User: The target is acyl carrier protein: MEITAPDVVDAIGSVMDELSHMQPDDAFADLDIDSLTLVEAAVILSNKFGVRVDEFELADAGNAHAAAAMLTNRLAPRNAS
The starting antibody Fv, numbered sequentially along each chain, is: VH: QVQLQESGPGLVKPSETLSLTCTVSGFSLSGRSWHWVRQAPGKGLEWLGVIFASGPTVYNTPFTSRLTISVDTSKNQFSLKLSSVTAADTAVYYCARSDDMALEHWGQGTLVTVSS VL: EIVLTQSPDFQSVTPKEKVTITCRASQSVGNDLHWYQQKPDQSPKLLIKHTYDLESGIPSRFSGSGSGTDFTLTINSLEAEDAATYYCQQSVSGISTFGQGTKLEIK

The two are predicted to dock like this:
């Protein structure tokens, strides 16, 4: 399963009106998002996709493209080692 | 000033559902997170979960199968349902508001006893 | 799950002494570590948020320090009214946990 940047934007924007206009390439830092809003976004993504992400990881990703890549990577089987 | 008040039955029978409501006055639910915490007699604080006014929830892992937190923004309330209770669920239940995940405002707490 | 372990569980202290309470996290919580005071039959009260930030109305004798996994609450000159149980709380990932508590009694 691959999670795309539109999937991330749609998941967040469908729940959080203040982020309903977010685009895949928008830097999260440029959206003037406070820390609680970022926690809420991380919770939405974690619940939607069944993986755990936190607000620090979402901030480090920086935009929906990077967040989607991170989420997709966490859905991959963890049998390597 | 923000004020939170827990309400609900003080006695619940084993195997039934514990149901509590927190009524918030002095502040809208939006833009904050809303928590339930409990404390068994003589024990420490145990975080149960959080709801954001927009609906998303996070539950403490032991409770994910039994706990539901919901919000009613029209009544400025959020609620807790804990199913299949046992004596181990006897506790004082607190609701709390968080601006940034620290719990700045707490209700006075309500004791719920699970007993036959 | 992040486990918070407080030390000590219990301490009997003399007024005007300096008291330190520690909280150790099983993995890094950055600065998202908060301290609460709870007196008997009362709701918990937030003392310090984000490791260092003293809440409005809390006496300046309370301070916090640490980062990552090791945190300390300090009461610089203990008052009789500080007899209470103290809890640390972490809030990473929208999931919260409390330490087991540290009870302070005054001699």
Every structure and outcome here is a computed prediction, not a laboratory measurement.

The first candidate has glycine in place of L:Ser93, which rests against target Asp54 and forms a backbone hydrogen bond to target Glu55. Will the target be bound less tightly?

Reply: No, far more tightly, the prediction says. Glycine gives up the Asp54 contact, keeps the Glu55 bond and adds a backbone bond to target Arg52. Losing the side chain probably lets CDR-L3 settle closer to the target. This becomes the parent sequence.

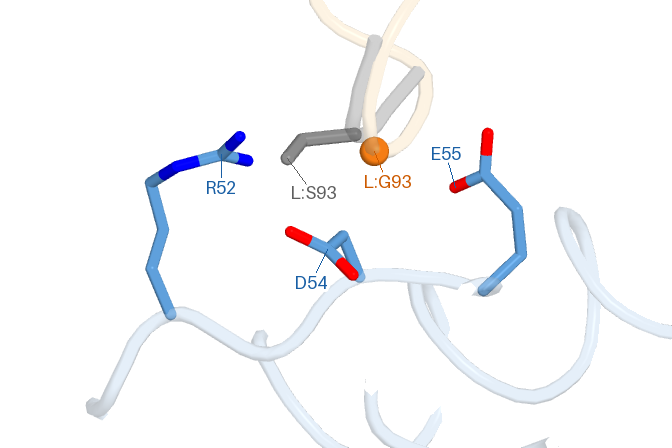
Glycine (orange) in place of L:Ser93 (gray), with target Arg52, Asp54 and Glu55 in blue. In every panel, a dashed line is a polar contact in that particular model; only those that persist from model to model count as bonds in the text.

User: Next is leucine in place of L:Val92, which lies against target Asp54 and Phe56. Stronger binder, weaker binder, or no change?

Reply: No change is predicted. Leucine touches the same pair, and L:Asp32 now meets Phe56. Valine seems to cover this patch adequately, and the parent sequence stays.

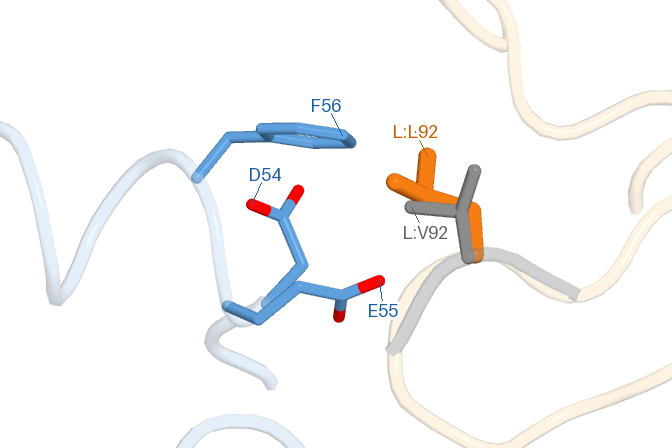
Leucine in place of L:Val92, with target Asp54, Glu55 and Phe56.

User: Is the binder improved by glutamine in place of H:Pro56, a CDR-H2 residue nestled against target Val15 and Ile44?

Reply: It appears not; predicted binding worsens. Glutamine keeps Ile44 and hydrogen-bonds to target Asn47, but loses Val15. A compact, nonpolar ring likely suits these two hydrophobic helix residues better than a flexible, polar chain.

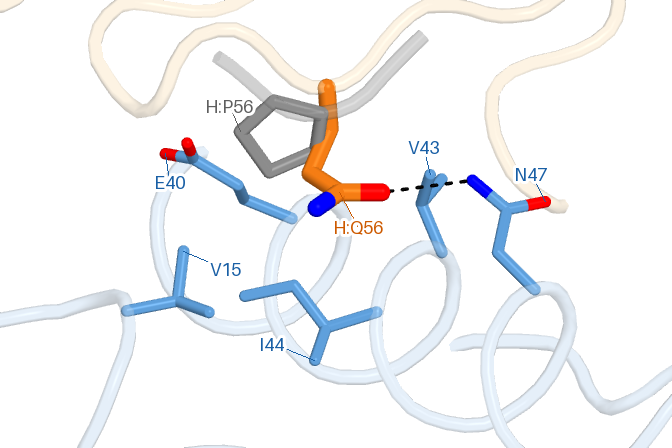
Glutamine in place of H:Pro56, with target Val15, Ile44 and Asn47.

User: Will the target be held less tightly with glycine in place of H:Ser54, which hydrogen-bonds to target Glu40?

Reply: Yes, less tightly, as modelled. The bond disappears, glycine only grazes target Val15, and H:Pro56 trades Val15 for target Val43. The serine hydroxyl probably helps anchor this loop to the acidic side chain, so serine stays.

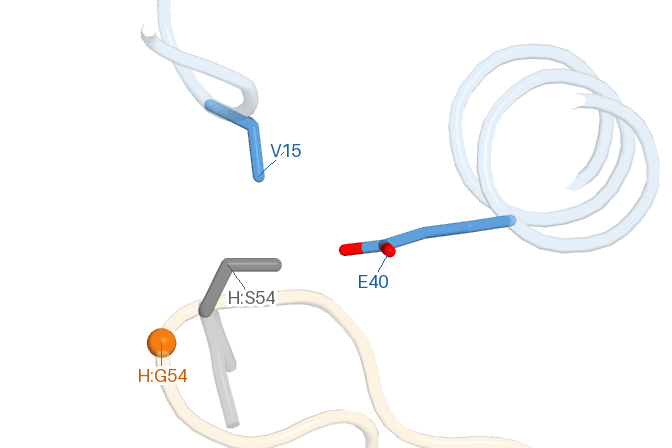
Glycine in place of H:Ser54, with target Val15 and Glu40.

User: This candidate has threonine in place of H:Asp100, which brushes target Ser35 and Leu36, and tyrosine in place of L:Gly93, whose backbone bonds to target Arg52 and Glu55. Stronger, weaker, or unchanged?

Reply: A far weaker binder is predicted. Threonine makes no lasting contact. Tyrosine leans on target Val53 and Asp54 but loses both backbone bonds, and L:Ile95 comes off Arg52. The bulky ring may displace the loop, though the two edits cannot be separated here.

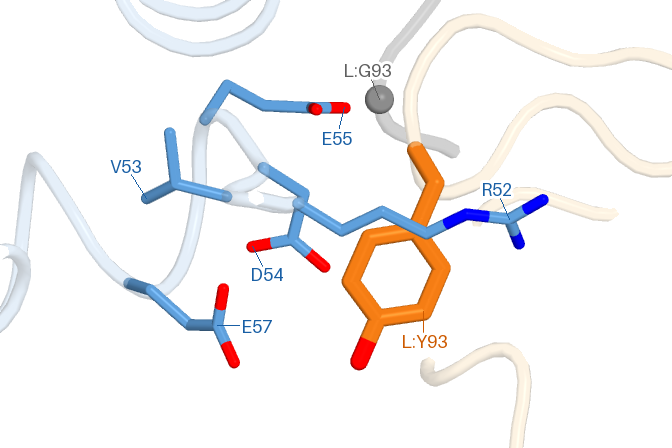
Tyrosine in place of L:Gly93, with target Arg52, Val53, Asp54 and Glu55.

User: Does arginine in place of L:Asp32, a CDR-L1 residue close to the likewise negative target Glu55, improve the binder?

Reply: It appears so; predicted binding strengthens. Arginine forms a salt bridge with Glu55 and lies against target Phe56. Turning charge repulsion into attraction is the likely reason. The edit joins the parent sequence.

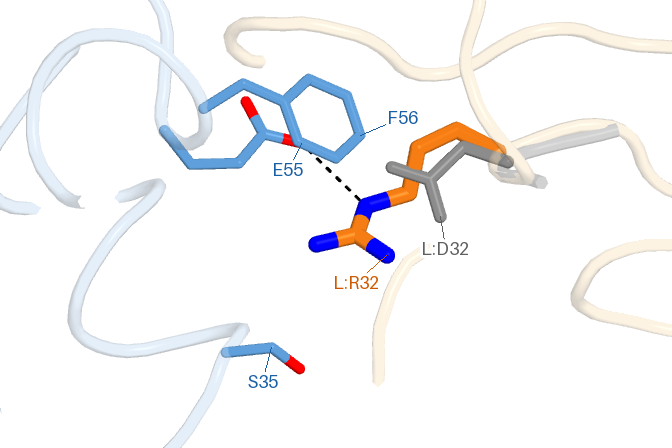
Arginine in place of L:Asp32, with target Glu55 and Phe56.

User: Now take alanine in place of H:Ser33, which grazes target Leu36, together with leucine in place of L:Val92, against target Asp54 and Phe56. Will binding be looser?

Reply: No, it is predicted to be tighter, and both edits enter the parent sequence. Each position keeps the same contacts, so these don't explain the gain. Leucine alone was neutral earlier, which hints at the alanine, but that was before L:Arg32 arrived, so neither edit can take sole credit.

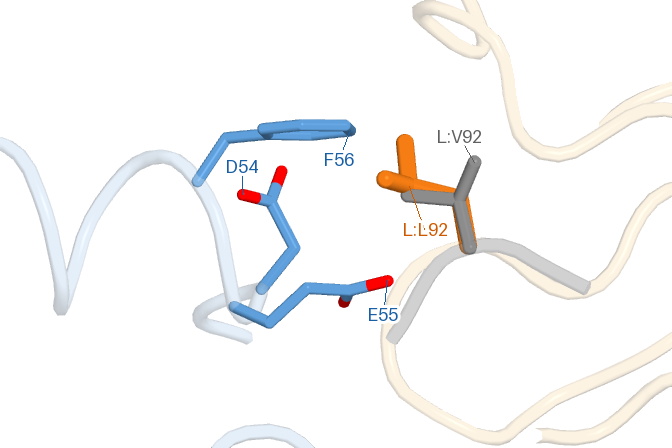
Leucine in place of L:Val92, with target Asp54, Glu55 and Phe56.

User: Sort this pair as stronger, weaker or unchanged: methionine in place of L:Asn31 and arginine in place of L:Ser91. The old residues lightly touch target Phe56 and Glu55, respectively.

Reply: Much weaker, by prediction. Methionine finds no steady partner, and arginine only skims target Val39 and Glu55. Meanwhile L:Gly93 loses its bond to target Arg52, L:Arg32 its close packing with Glu55, and H:Met101 its contact with target Leu36. The added arginine may crowd the interface, although either edit could be responsible.

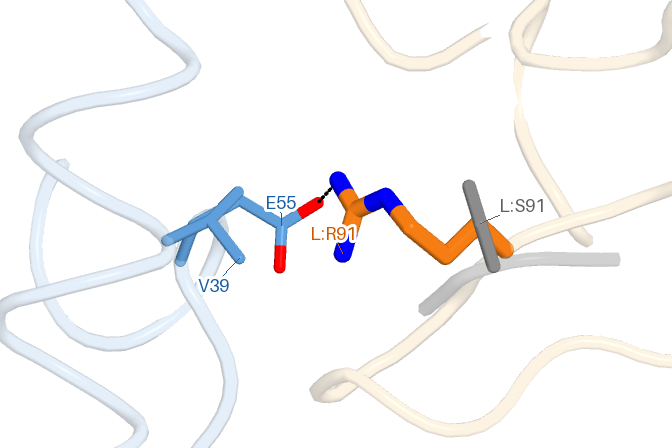
Arginine in place of L:Ser91, with target Val39 and Glu55.

User: Is the binder improved by asparagine in place of H:Asp100, at the edge of target Ser35 and Leu36, plus valine in place of L:Leu92, on target Asp54 and Phe56?

Reply: It appears not; computed binding worsens. Both new residues touch what the old ones did, leaving the cause unclear. The lost charge in CDR-H3, the smaller side chain in CDR-L3, or both could matter.

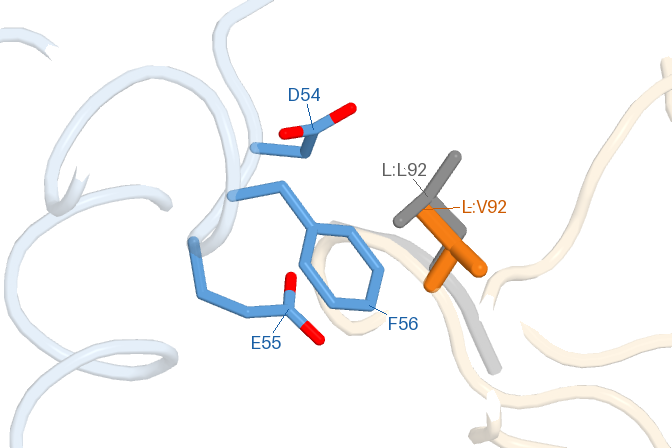
Valine in place of L:Leu92, with target Asp54, Glu55 and Phe56.

User: Will the target be bound less tightly with lysine in place of H:Pro56, which sits on target Val15 and Ile44?

Reply: Yes, far less tightly in the prediction. Lysine leaves Val15 and makes only glancing contact with target Glu40, Val43, Ile44 and Asn47. Neighbouring H:Thr57 also loses its backbone bond to Asn47. As with glutamine, a long polar chain seems a poor substitute for proline, which may both fill the hydrophobic patch and hold the loop's shape.

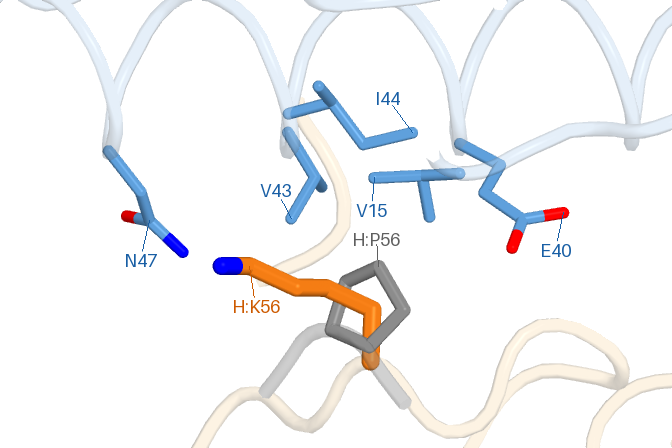
Lysine in place of H:Pro56, with target Val15, Glu40, Ile44 and Asn47.

User: Where does valine in place of H:Ala33, just touching target Leu36 from CDR-H1, belong: stronger, weaker, or no change?

Reply: No change in expected binding. Valine makes fuller contact with Leu36, but H:Phe52 loses its own hold on that residue. One hydrophobic contact apparently replaces another, and the parent sequence keeps alanine.

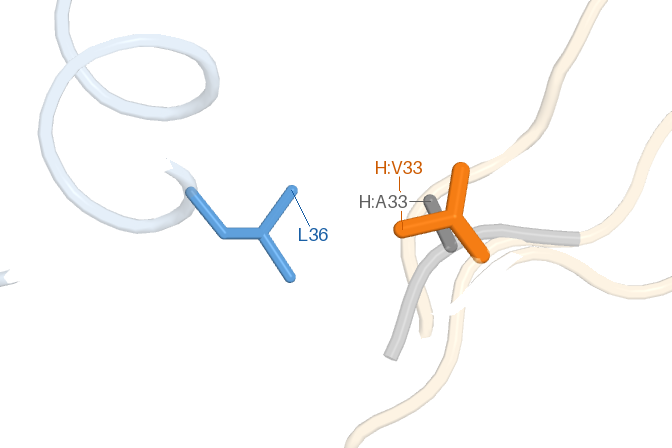
Valine in place of H:Ala33, with target Leu36.

User: Consider asparagine in place of L:Arg32, which pairs with target Glu55 and touches Phe56, and tyrosine in place of L:Leu92, on target Asp54 and Phe56. Is that an improvement?

Reply: It appears not; predicted binding is much worse. Asparagine hydrogen-bonds to Asp54, and tyrosine bonds to target Arg52, Glu57 and Arg74. But the salt bridge, both positions' Phe56 contacts and both L:Gly93 backbone bonds vanish. The new hydrogen bonds seem unable to repay those losses, though neither edit is tested alone.

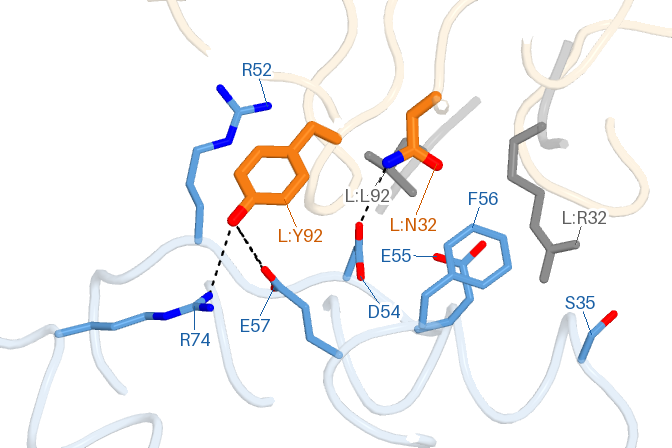
Asparagine in place of L:Arg32 and tyrosine in place of L:Leu92, with target Arg52, Asp54, Glu55, Phe56, Glu57 and Arg74.

User: Will binding be looser with asparagine in place of L:Gly93, the backbone partner of target Arg52 and Glu55?

Reply: Yes, far looser, as computed. Yet asparagine keeps both bonds, adds one to the backbone of target Val53 and touches target Asp54, so the contacts don't account for the drop. Perhaps the loop needs a backbone shape or a close approach that any side chain strains.

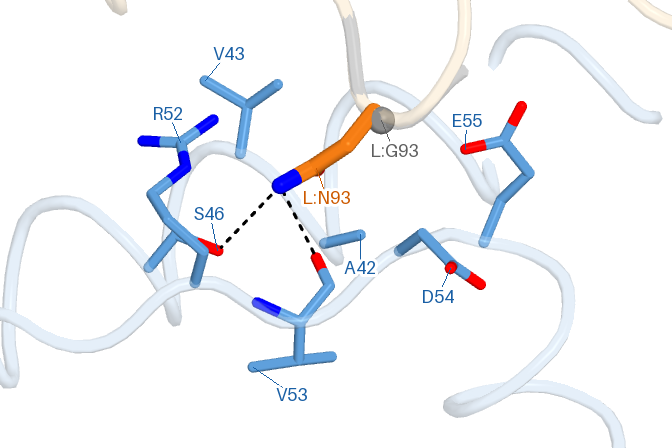
Asparagine in place of L:Gly93, with target Arg52, Val53, Asp54 and Glu55.

User: And proline in place of L:Gly93, starting from those same two backbone bonds: stronger, weaker, or unchanged?

Reply: A much weaker binder is expected. Proline presses against target Val39, Asp54, Glu55 and Phe56, but both bonds are lost and L:Leu92 slips off Asp54. Proline has a restricted backbone and no amide hydrogen to donate, which probably prevents the fit that glycine allows.

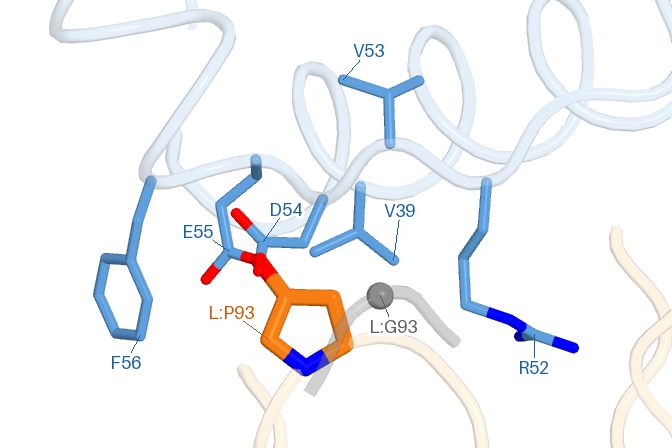
Proline in place of L:Gly93, with target Val39, Arg52, Asp54, Glu55 and Phe56.

User: Is the binder improved by isoleucine in place of L:Leu92, which covers target Asp54 and Phe56?

Reply: It appears not; predicted binding is about the same. Isoleucine covers the same two residues, suggesting that the branching of this aliphatic side chain matters little. Leucine stays.

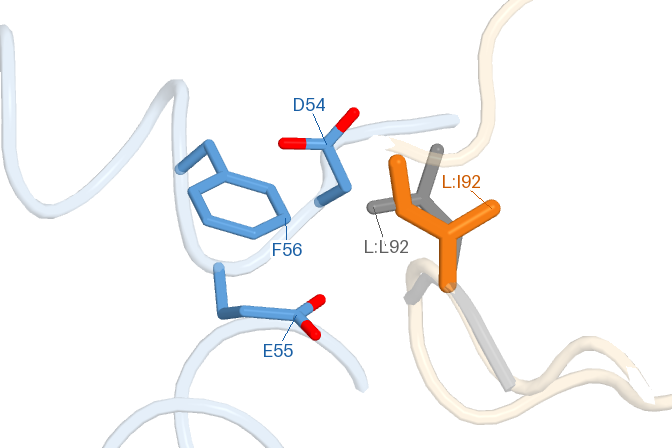
Isoleucine in place of L:Leu92, with target Asp54, Glu55 and Phe56.

User: Will the target be bound less tightly with methionine in place of L:Gly30, which scarcely reaches target Phe56?

Reply: No, about equally tightly, by prediction. Methionine does settle against Phe56, but the cost of ordering a flexible side chain may cancel the benefit. The parent sequence is unchanged.

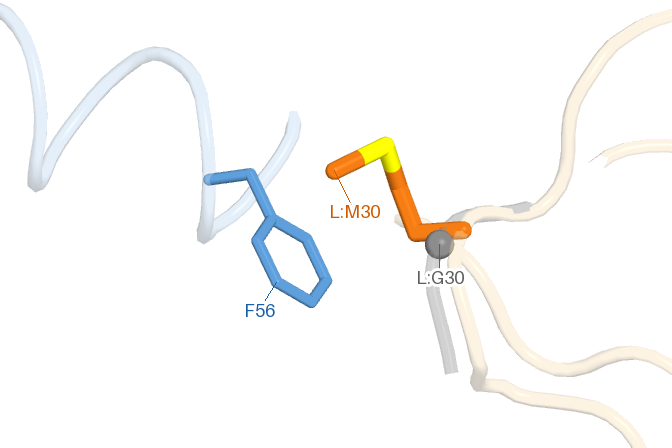
Methionine in place of L:Gly30, with target Phe56.

User: Which candidate is best overall?

Reply: The one with glycine in place of L:Ser93, arginine in place of L:Asp32, alanine in place of H:Ser33 and leucine in place of L:Val92. It is predicted to bind far better than the start, with a confidently modelled interface. Its sequence is: VH: QVQLQESGPGLVKPSETLSLTCTVSGFSLSGRAWHWVRQAPGKGLEWLGVIFASGPTVYNTPFTSRLTISVDTSKNQFSLKLSSVTAADTAVYYCARSDDMALEHWGQGTLVTVSS VL: EIVLTQSPDFQSVTPKEKVTITCRASQSVGNRLHWYQQKPDQSPKLLIKHTYDLESGIPSRFSGSGSGTDFTLTINSLEAEDAATYYCQQSLGGISTFGQGTKLEIK

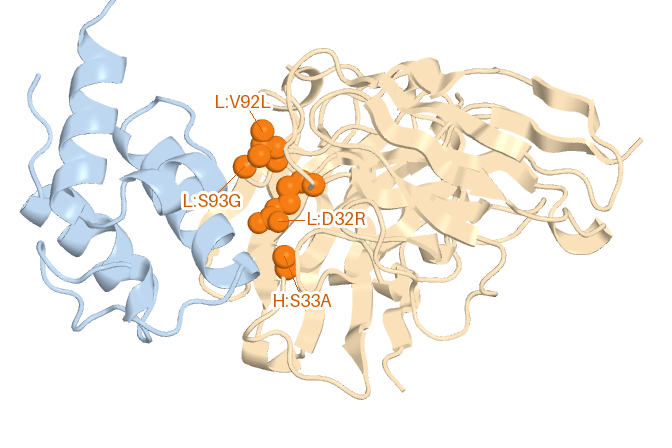
The whole final complex, with the target pale blue, the binder pale orange and the side chains that differ from the start as orange spheres.

User: What does this target want from a binder?

Reply: Along the target's Arg52 to Phe56 stretch, the predictions favor L:Gly93 for backbone bonds to Arg52 and Glu55, a positive L:Arg32 facing Glu55, and an aliphatic residue such as L:Leu92 or isoleucine over Asp54 and Phe56.

On the target's helical face they favor hydrophobic cover: H:Phe52, H:Val58 and H:Met101 over Leu36, Val39 and Val43, though none of these is varied, and the compact H:Pro56 on Val15 and Ile44. Hydrogen bonds from H:Ser54 to target Glu40 and from the H:Thr57 backbone to target Asn47 complete the site, while H:Ala33 and valine serve equally beside target Leu36.

The predictions argue against replacing L:Gly93, placing a negative charge near target Glu55, exchanging H:Pro56 for a long polar chain, or removing the H:Ser54 hydroxyl. Extra contacts alone do not promise better predicted binding, especially when they displace these interactions.